Mutating a minibinder against a GIY-YIG domain protein

The starting design is a helical minibinder of 90 residues, modelled against a GIY-YIG domain-containing protein from Sphingomonas sanguinis, possibly just one domain of it.

Target sequence: MIEAELQSLDFSLWAKIQLKHDRLRFDYKARPADRREGFVYAWVWTTSDGQAKEICYVGKAGGTLAARAGQHREGFKGNGRGGALAASIRPCLADGEMWVWARHSAEQEIFGQRVSLCASEELALFGRLKPSWNKLLPKR

Starting binder: MFKEFAKDQKGKIESMKGKSHEEKIKKAKNILDNIQNDAENAKKFGEGVEDDVEEVIKAIAKVIPDLSEEEILKAYKDIEELDKKLDEEQ

Predicted structure:
Amino acid sequence: MIEAELQSLDFSLWAKIQLKHDRLRFDYKARPADRREGFVYAWVWTTSDGQAKEICYVGKAGGTLAARAGQHREGFKGNGRGGALAASIRPCLADGEMWVWARHSAEQEIFGQRVSLCASEELALFGRLKPSWNKLLPKR
Amino acid sequence: MFKEFAKDQKGKIESMKGKSHEEKIKKAKNILDNIQNDAENAKKFGEGVEDDVEEVIKAIAKVIPDLSEEEILKAYKDIEELDKKLDEEQ
């Protein structure tokens, strides 16, 4: 079950994705520490019956979740991965809701520097969660 | 919390010095969209946002002198009109 698996990996519900006036909006449902950096997140589609049906997209935020949301908003009207992601989400929002689950990634000291493991966690999550959209998006 | 996000967005518009007018307008639209979204959320959680929004608006006006602070504030308050106004000015 999608929600139970995400909870077992220390993900928690962060925000609902909406389209308002043809722009992406993130409606925060939890106030994570806004200054924390280094997250992995999953976009989870929930249909009208209220049950999580699909893990659509997995990504990482090297900085804050809010900053990453801004990057998604900027890319939404572009022609690259952001534009393809926008095209994929529109039908989902017509028939349900898109929710963002997020996990503050582990940190490790490497060469004397505190480093977020968010990039490594993202890669592992591609295999673990098998999000349906990521491999269909334009490569960069 | 919103204060730190607004500071980050100020840095992003300030880094556009030397870019074309079109690039600056596109970035400013994105920044106003980001700030409006995050401010609405911050207000839901009890934060005051007005001073920090004003600082972002001032930073945009410095980088895009064709736009007054008043025009940018109006665009912020009516996000639907932002694209139209910025597009018309190219």
């Amino acid at each position: 079950m999608i929600e139970a698996e995400l909870q077992s990996l220390d993900f928690s519900l962060w925000a609902k994705i909406q389209l308002k006036h043809d722009r992406l909006r993130f409606d925060y449902k939890a106030r994570p520490a806004d200054r924390r950096e280094g997250f992995v997140y999953a976009w989870v589609w929930t249909t009208s019956d209220g049950q999580a049906k699909e893990i659509c997209y997995v990504g990482k935020a090297g900085g804050t979740l809010a900053a990453r949301a801004g990057q998604h908003r900027e890319g939404f009207k572009g022609n690259g991965r952001g534009g393809a992601l926008a095209a994929s989400i529109r039908p989902c929002l017509a028939d349900g809701e898109m929710w963002v689950w997020a996990r503050h990634s582990a940190e490790q000291e490497i060469f004397g520097q505190r480093v977020s493991l968010c990039a490594s966690e993202e890669l592992a999550l591609f295999g673990r969660l098998k999000p349906s959209w990521n491999k269909l998006l334009p490569k960069r | 919390m919103f204060k730190e996000f607004a500071k980050d967005q100020k840095g992003k518009i300030e880094s556009m010095k030397g870019k074309s007018h079109e690039e600056k307008i596109k970035k400013a639209k994105n920044i106003l969209d980001n700030i409006q979204n995050d401010a609405e959320n911050a207000k839901k959680f009890g934060e005051g946002v007005e001073d920090d929004v004003e600082e972002v608006i001032k930073a945009i006006a410095k980088v895009i002198p064709d736009l007054s602070e008043e025009e940018i504030l109006k665009a912020y308050k009516d996000i639907e009109e932002l694209d139209k106004k910025l597009d018309e000015e190219q």

The binder's second helix lies along the target's strand residues Arg23 to Tyr28 and helical residues Gly70, Arg73 and Glu74. Its first and fourth helices add flanking contacts. All structures and outcomes here come from a computer model, and none has been checked by experiment. Each mutant is compared with the baseline, the best design so far. Mutations are always in the binder, and the partners named are the target's.

1. What does p.Glu47Arg do to a loop residue that forms a salt bridge with Arg31? Predicted binding is much weaker. The arginine only grazes Pro32, and contacts shift elsewhere too. Replacing an attraction to Arg31 with a like charge is the probable cause.

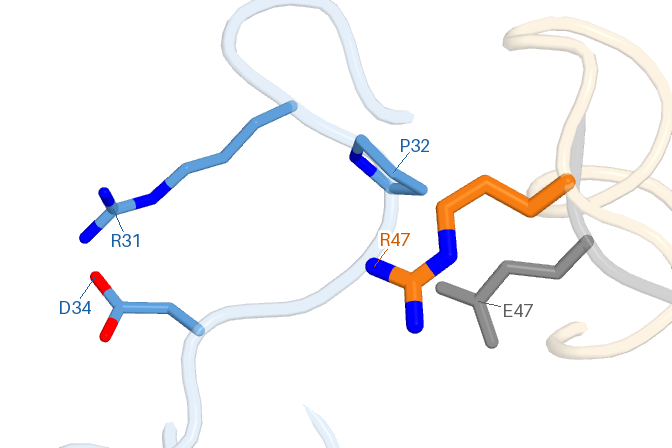
The p.Glu47Arg site with target Arg31, Pro32 and Asp34; close-ups show the old side chain gray, the new one orange and target residues blue. Dashes in these pictures mark polar contacts in a single prediction; the text goes by what most predictions agree on, which may be fewer bonds.

2. Asp83, in the fourth helix, pairs with Arg23, so how does p.Asp83Glu fare? The mutant is predicted to bind worse. The longer acid bridges to Lys20 and Arg25 instead, suggesting that where the charge reaches matters as well as its sign.

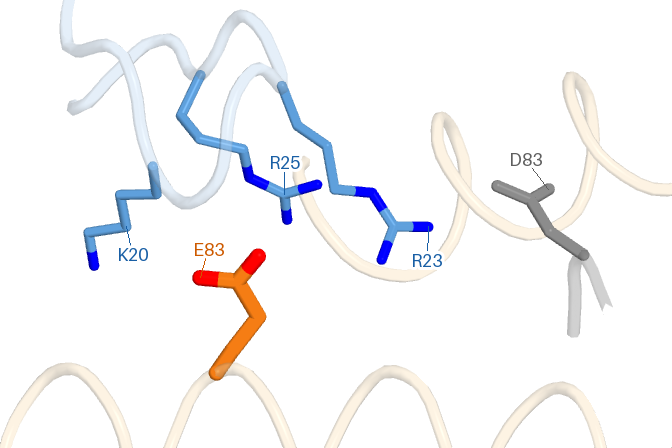
The p.Asp83Glu site with target Lys20, Arg23 and Arg25, the old binder laid onto the new pose.

3. What happens with p.Asp33Ser, p.Lys44Arg and p.Asp83Arg together? Asp33 pairs with Arg23 and Arg25, Asp83 with Arg23, and Lys44 with Asp27 while hydrogen-bonding to the Tyr28 backbone. Predicted affinity is far lower, and the model cannot place the binder reliably. Removing acids that face arginines is a plausible cause, though no single mutation can be blamed.

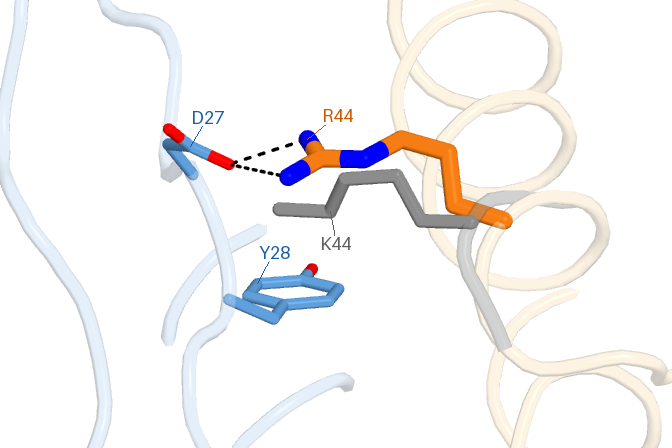
The p.Lys44Arg site with target Asp27 and Tyr28.

4. Asn37 rests against Arg25 and Arg73, hydrogen-bonding to Arg73 and the Phe26 backbone. What follows from p.Asn37Asp? Predicted binding is essentially unchanged, and the baseline stays. The similarly shaped aspartate keeps these contacts, now with a salt bridge to Arg73, whose benefit may be offset by the cost of shielding a charge from water.

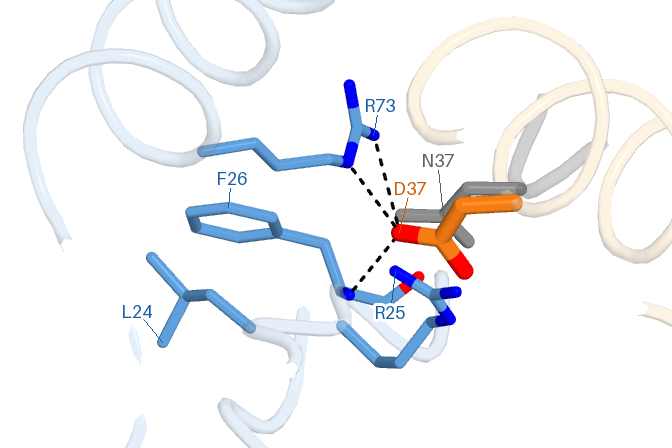
The p.Asn37Asp site with target Leu24, Arg25, Phe26 and Arg73.

5. How does p.Glu47Ser affect the position that pairs with Arg31? Predicted affinity is lower. The short, neutral serine hardly reaches Arg31. It costs less than arginine did, consistent with lost attraction in both mutants and added repulsion in the earlier one.

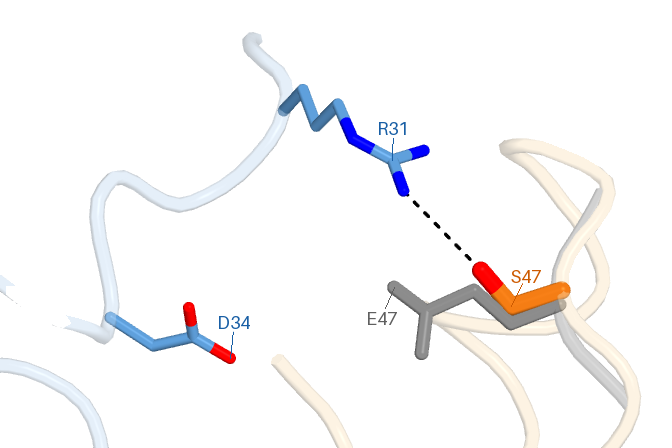
The p.Glu47Ser site with target Arg31 and Asp34.

6. Gln36 hydrogen-bonds to Arg25, so what comes of p.Gln36Tyr? The mutant is predicted to bind about as well, and is not adopted. Tyrosine finds no lasting partner, and the binder's Asp83 loses its bridge to Arg23. The glutamine's bond apparently contributes little.

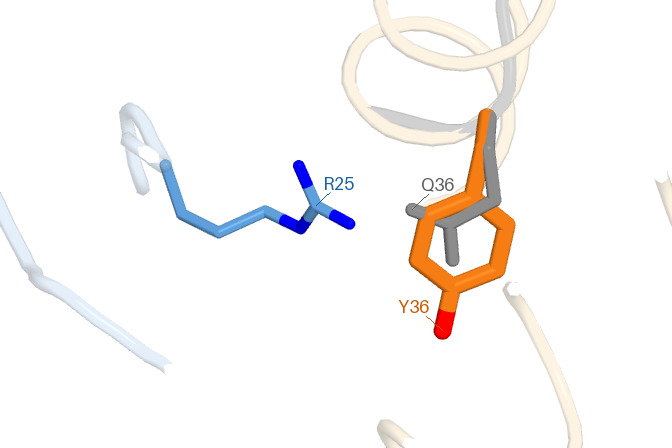
The p.Gln36Tyr site with target Arg25.

7. What is the effect of p.Asn30Thr, where asparagine touches Glu74 and hydrogen-bonds to its backbone? Predicted binding is weaker. Threonine keeps the touch without the bond. Its branching close to the main chain may suit this helical position less than the shape of asparagine does.

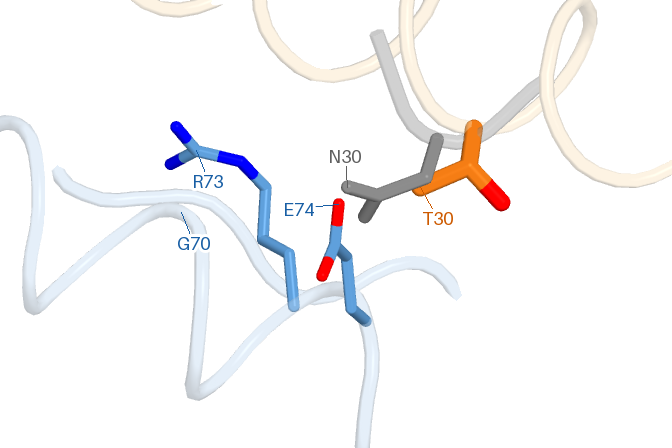
The p.Asn30Thr site with target Gly70, Arg73 and Glu74.

8. Asn34 lies against Gly70 and Arg73 and hydrogen-bonds to the latter. What does p.Asn34Gln bring? Predicted affinity is much lower. Glutamine keeps those contacts and adds a bond to the Gly70 backbone, so the contacts do not explain the drop. Perhaps the extra length fits poorly so close to the target's helix.

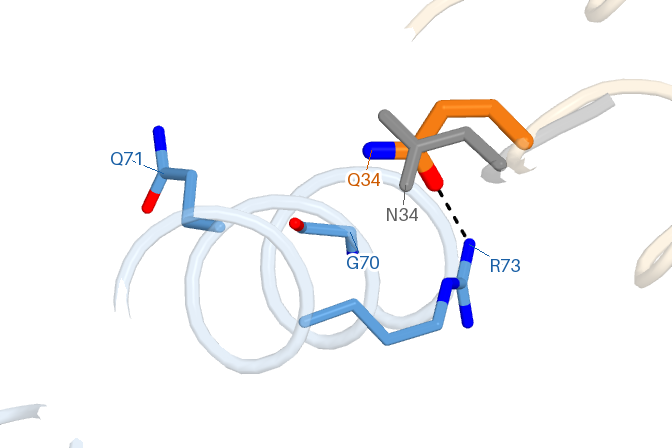
The p.Asn34Gln site with target Gly70, Gln71 and Arg73.

9. How does p.Asp33Phe play out, given that Asp33 bridges to Arg23 and Arg25? This mutant is predicted to bind worse. The ring leans on Arg23, but that contact seems a poor substitute for charge pairing.

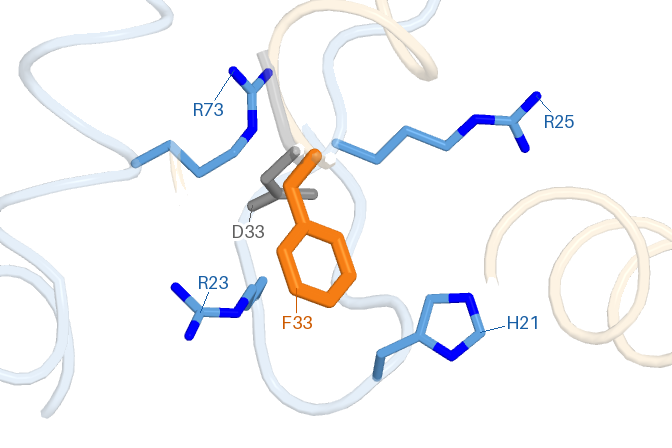
The p.Asp33Phe site with target His21, Arg23, Arg25 and Arg73.

10. What about p.Asn30Asp, at the asparagine that touches Glu74 and bonds to its backbone? Predicted binding is stronger, and this mutant becomes the baseline. Aspartate loses the bond and sits near the like charge of Glu74, while the binder's Asn34 gains a hydrogen bond to Glu74. That bond, or extra negative charge near a largely basic surface, may outweigh the repulsion.

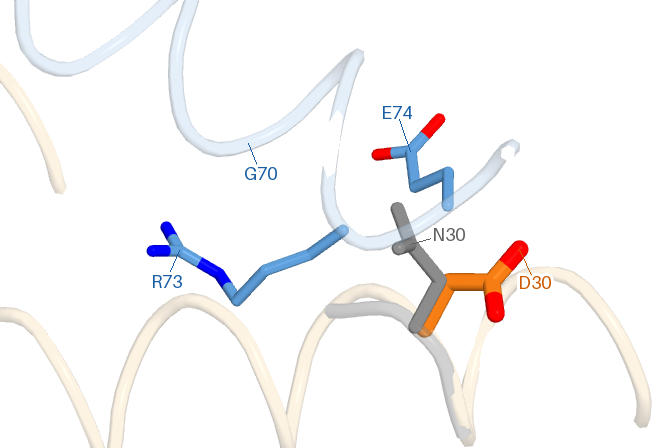
The p.Asn30Asp site with target Gly70, Arg73 and Glu74.

11. What results from combining p.Asn41Leu, p.Asp83Gln and p.Leu86Val? Asn41 touches Tyr28 and bonds to the backbone of Phe26 and Tyr28. Asp83 now contacts Lys20 and pairs with Arg23 and Arg25, and Leu86 touches His21. The mutant is predicted to bind far worse, with no dependable placement on the target. Losing backbone bonds and an acid together could explain this, but their shares are unknown.

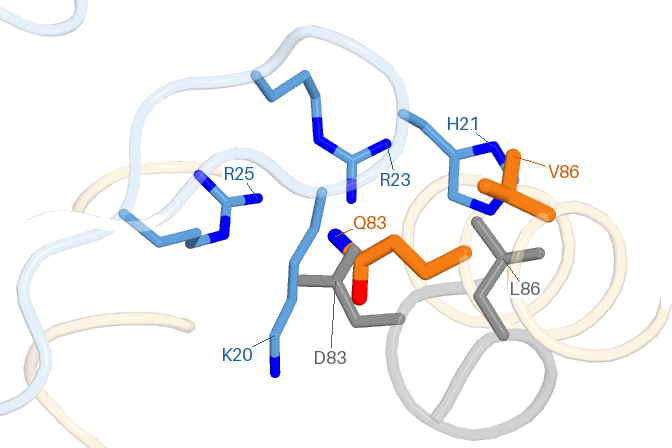
The p.Asp83Gln and p.Leu86Val sites with target Lys20, His21, Arg23 and Arg25, the mutant laid onto the earlier design's pose.

12. Where does p.Gln36Glu lead, at the glutamine that hydrogen-bonds to Arg25? Predicted affinity is higher, and the mutation joins the baseline. The bond becomes a salt bridge, and the binder's Leu82 settles against Arg23. Since tyrosine made little difference here, the added charge probably brings the gain.

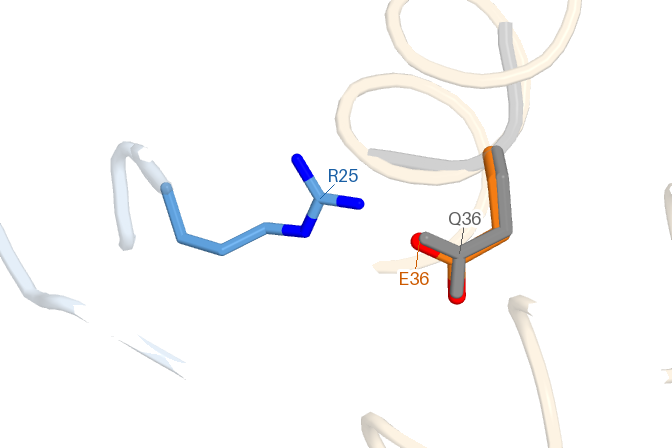
The p.Gln36Glu site with target Arg25.

13. Leu86 now rests on Lys20, so what does p.Leu86Phe do? Predicted binding is weaker. The ring makes no consistent contact, and the binder's Lys27, Asn34 and Leu82 lose contacts with Glu74, Gly70 and His21, respectively. With these neighbours, the bulkier residue may shift how the binder sits.

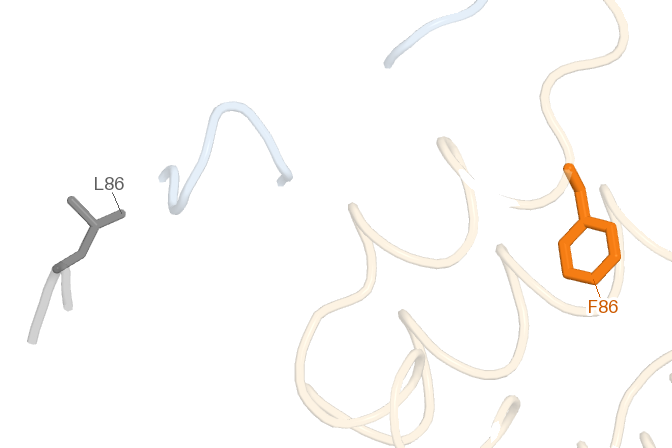
The p.Leu86Phe site, the old binder laid onto the new pose, with no target residue close enough to draw.

14. What follows p.Ile79Met, at a residue that only brushes Arg23 and Arg25? The mutant is predicted to bind worse. Methionine just skims Arg23. The binder's Glu36 gains a bridge to Arg23, but its Asn34 and Leu82 lose contact with Gly70 and Arg23, so the effect may be indirect.

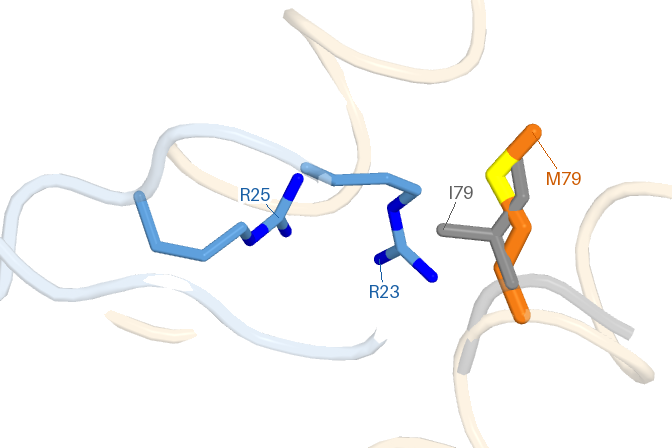
The p.Ile79Met site with target Arg23 and Arg25.

15. How do p.Glu36Ser, p.Asp83Ser and p.Asp87Gly act together? Glu36 pairs with Arg25, Asp83 with Arg23 and Arg25, and Asp87 with Lys20. Predicted affinity is lower. Ser36 hydrogen-bonds to Arg25, but Ser83 scarcely meets the target and Gly87 has no stable partner. The combined loss of negative charge is the likely reason.

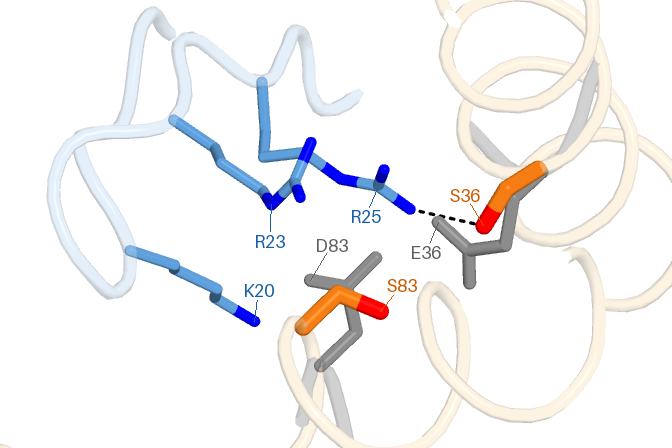
The p.Asp83Ser and p.Glu36Ser sites with target Lys20, Arg23 and Arg25.

16. What comes of p.Asp38Glu, p.Leu82Lys and p.Leu86Phe in combination? Asp38 touches and hydrogen-bonds to Tyr28, Leu82 lies against His21 and Arg23, and Leu86 against Lys20. The mutant is predicted to bind better, and all three mutations enter the baseline. Glu38 keeps Tyr28 and also reaches Arg73 for a salt bridge. Lys82 adds a backbone hydrogen bond with His21, despite the like charge of nearby Arg23, and Phe86 rests on Leu19 and Lys20. No mutation can take sole credit, and Phe86, unfavorable alone, may depend on its companions or simply be outweighed by them.

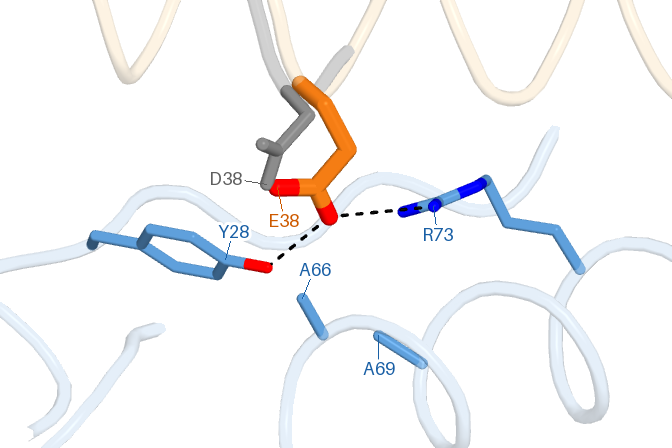
The p.Asp38Glu site with target Tyr28, Ala66, Ala69 and Arg73.

17. Phe5, in the first helix, touches Ala66, Phe86 touches Leu19 and Lys20, and Asp87 pairs with Lys20. What do p.Phe5Leu, p.Phe86Tyr and p.Asp87Gly produce? Predicted binding is much weaker. Leu5 and Gly87 hold no regular contact, Tyr86 moves to His21 and Asp22, and the binder's Glu38 loses its bridge to Arg73. New bridges form elsewhere, but apparently cannot make up for these combined losses.

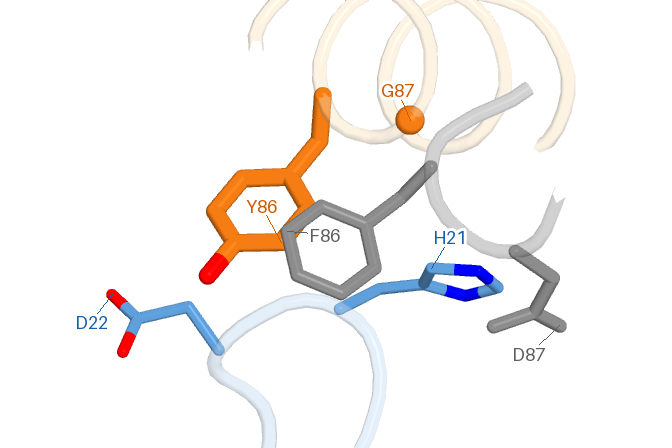
The p.Phe86Tyr and p.Asp87Gly sites with target His21 and Asp22, the old binder laid onto the new pose.

18. What does p.Asn41Leu do alone, at the residue bonded to the backbone of Phe26 and Tyr28? Predicted affinity is far lower. Leucine lies against Phe26, Asp27 and Tyr28, but its side chain cannot hydrogen-bond, which probably leaves the strand's backbone groups unsatisfied. This mutation could by itself account for much of the drop in mutant 11.

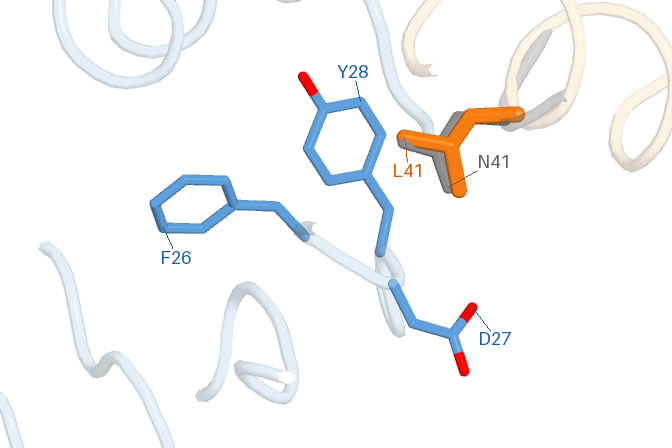
The p.Asn41Leu site with target Phe26, Asp27 and Tyr28.

The best design overall is mutant 16, carrying p.Asn30Asp, p.Gln36Glu, p.Asp38Glu, p.Leu82Lys and p.Leu86Phe. It is predicted to bind far better than the starting design, with a confidently modelled interface.

Final binder: MFKEFAKDQKGKIESMKGKSHEEKIKKAKDILDNIENEAENAKKFGEGVEDDVEEVIKAIAKVIPDLSEEEILKAYKDIEEKDKKFDEEQ

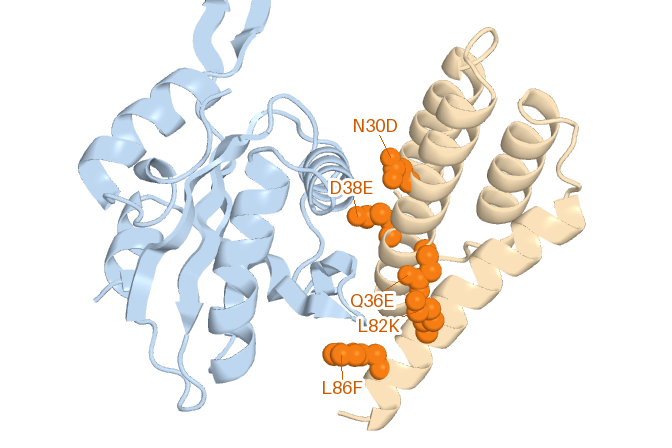
The whole final complex, with the target pale blue, the binder pale orange and side chains that differ from the start as orange spheres.

The predictions favor a binder that meets this target's basic residues with well-placed acids: Asp33, Glu36 and Asp83 facing the target's Arg23 and Arg25, and Glu47 facing its Arg31. The binder's Glu38, Lys82, Phe86 and Asp87 also belong to the favored design, but are supported only in combination.

Along the second helix, the predictions favor compact polar side chains: asparagine at 41 for the target's strand backbone, asparagine at 34 beside its Gly70, asparagine or aspartate at 37, and aspartate at 30. They disfavor removing or reversing the acidic charges, lengthening residues 34 or 83, placing threonine at 30 or methionine at 79, and trading the polar contacts at 33 or 41 for hydrophobic ones.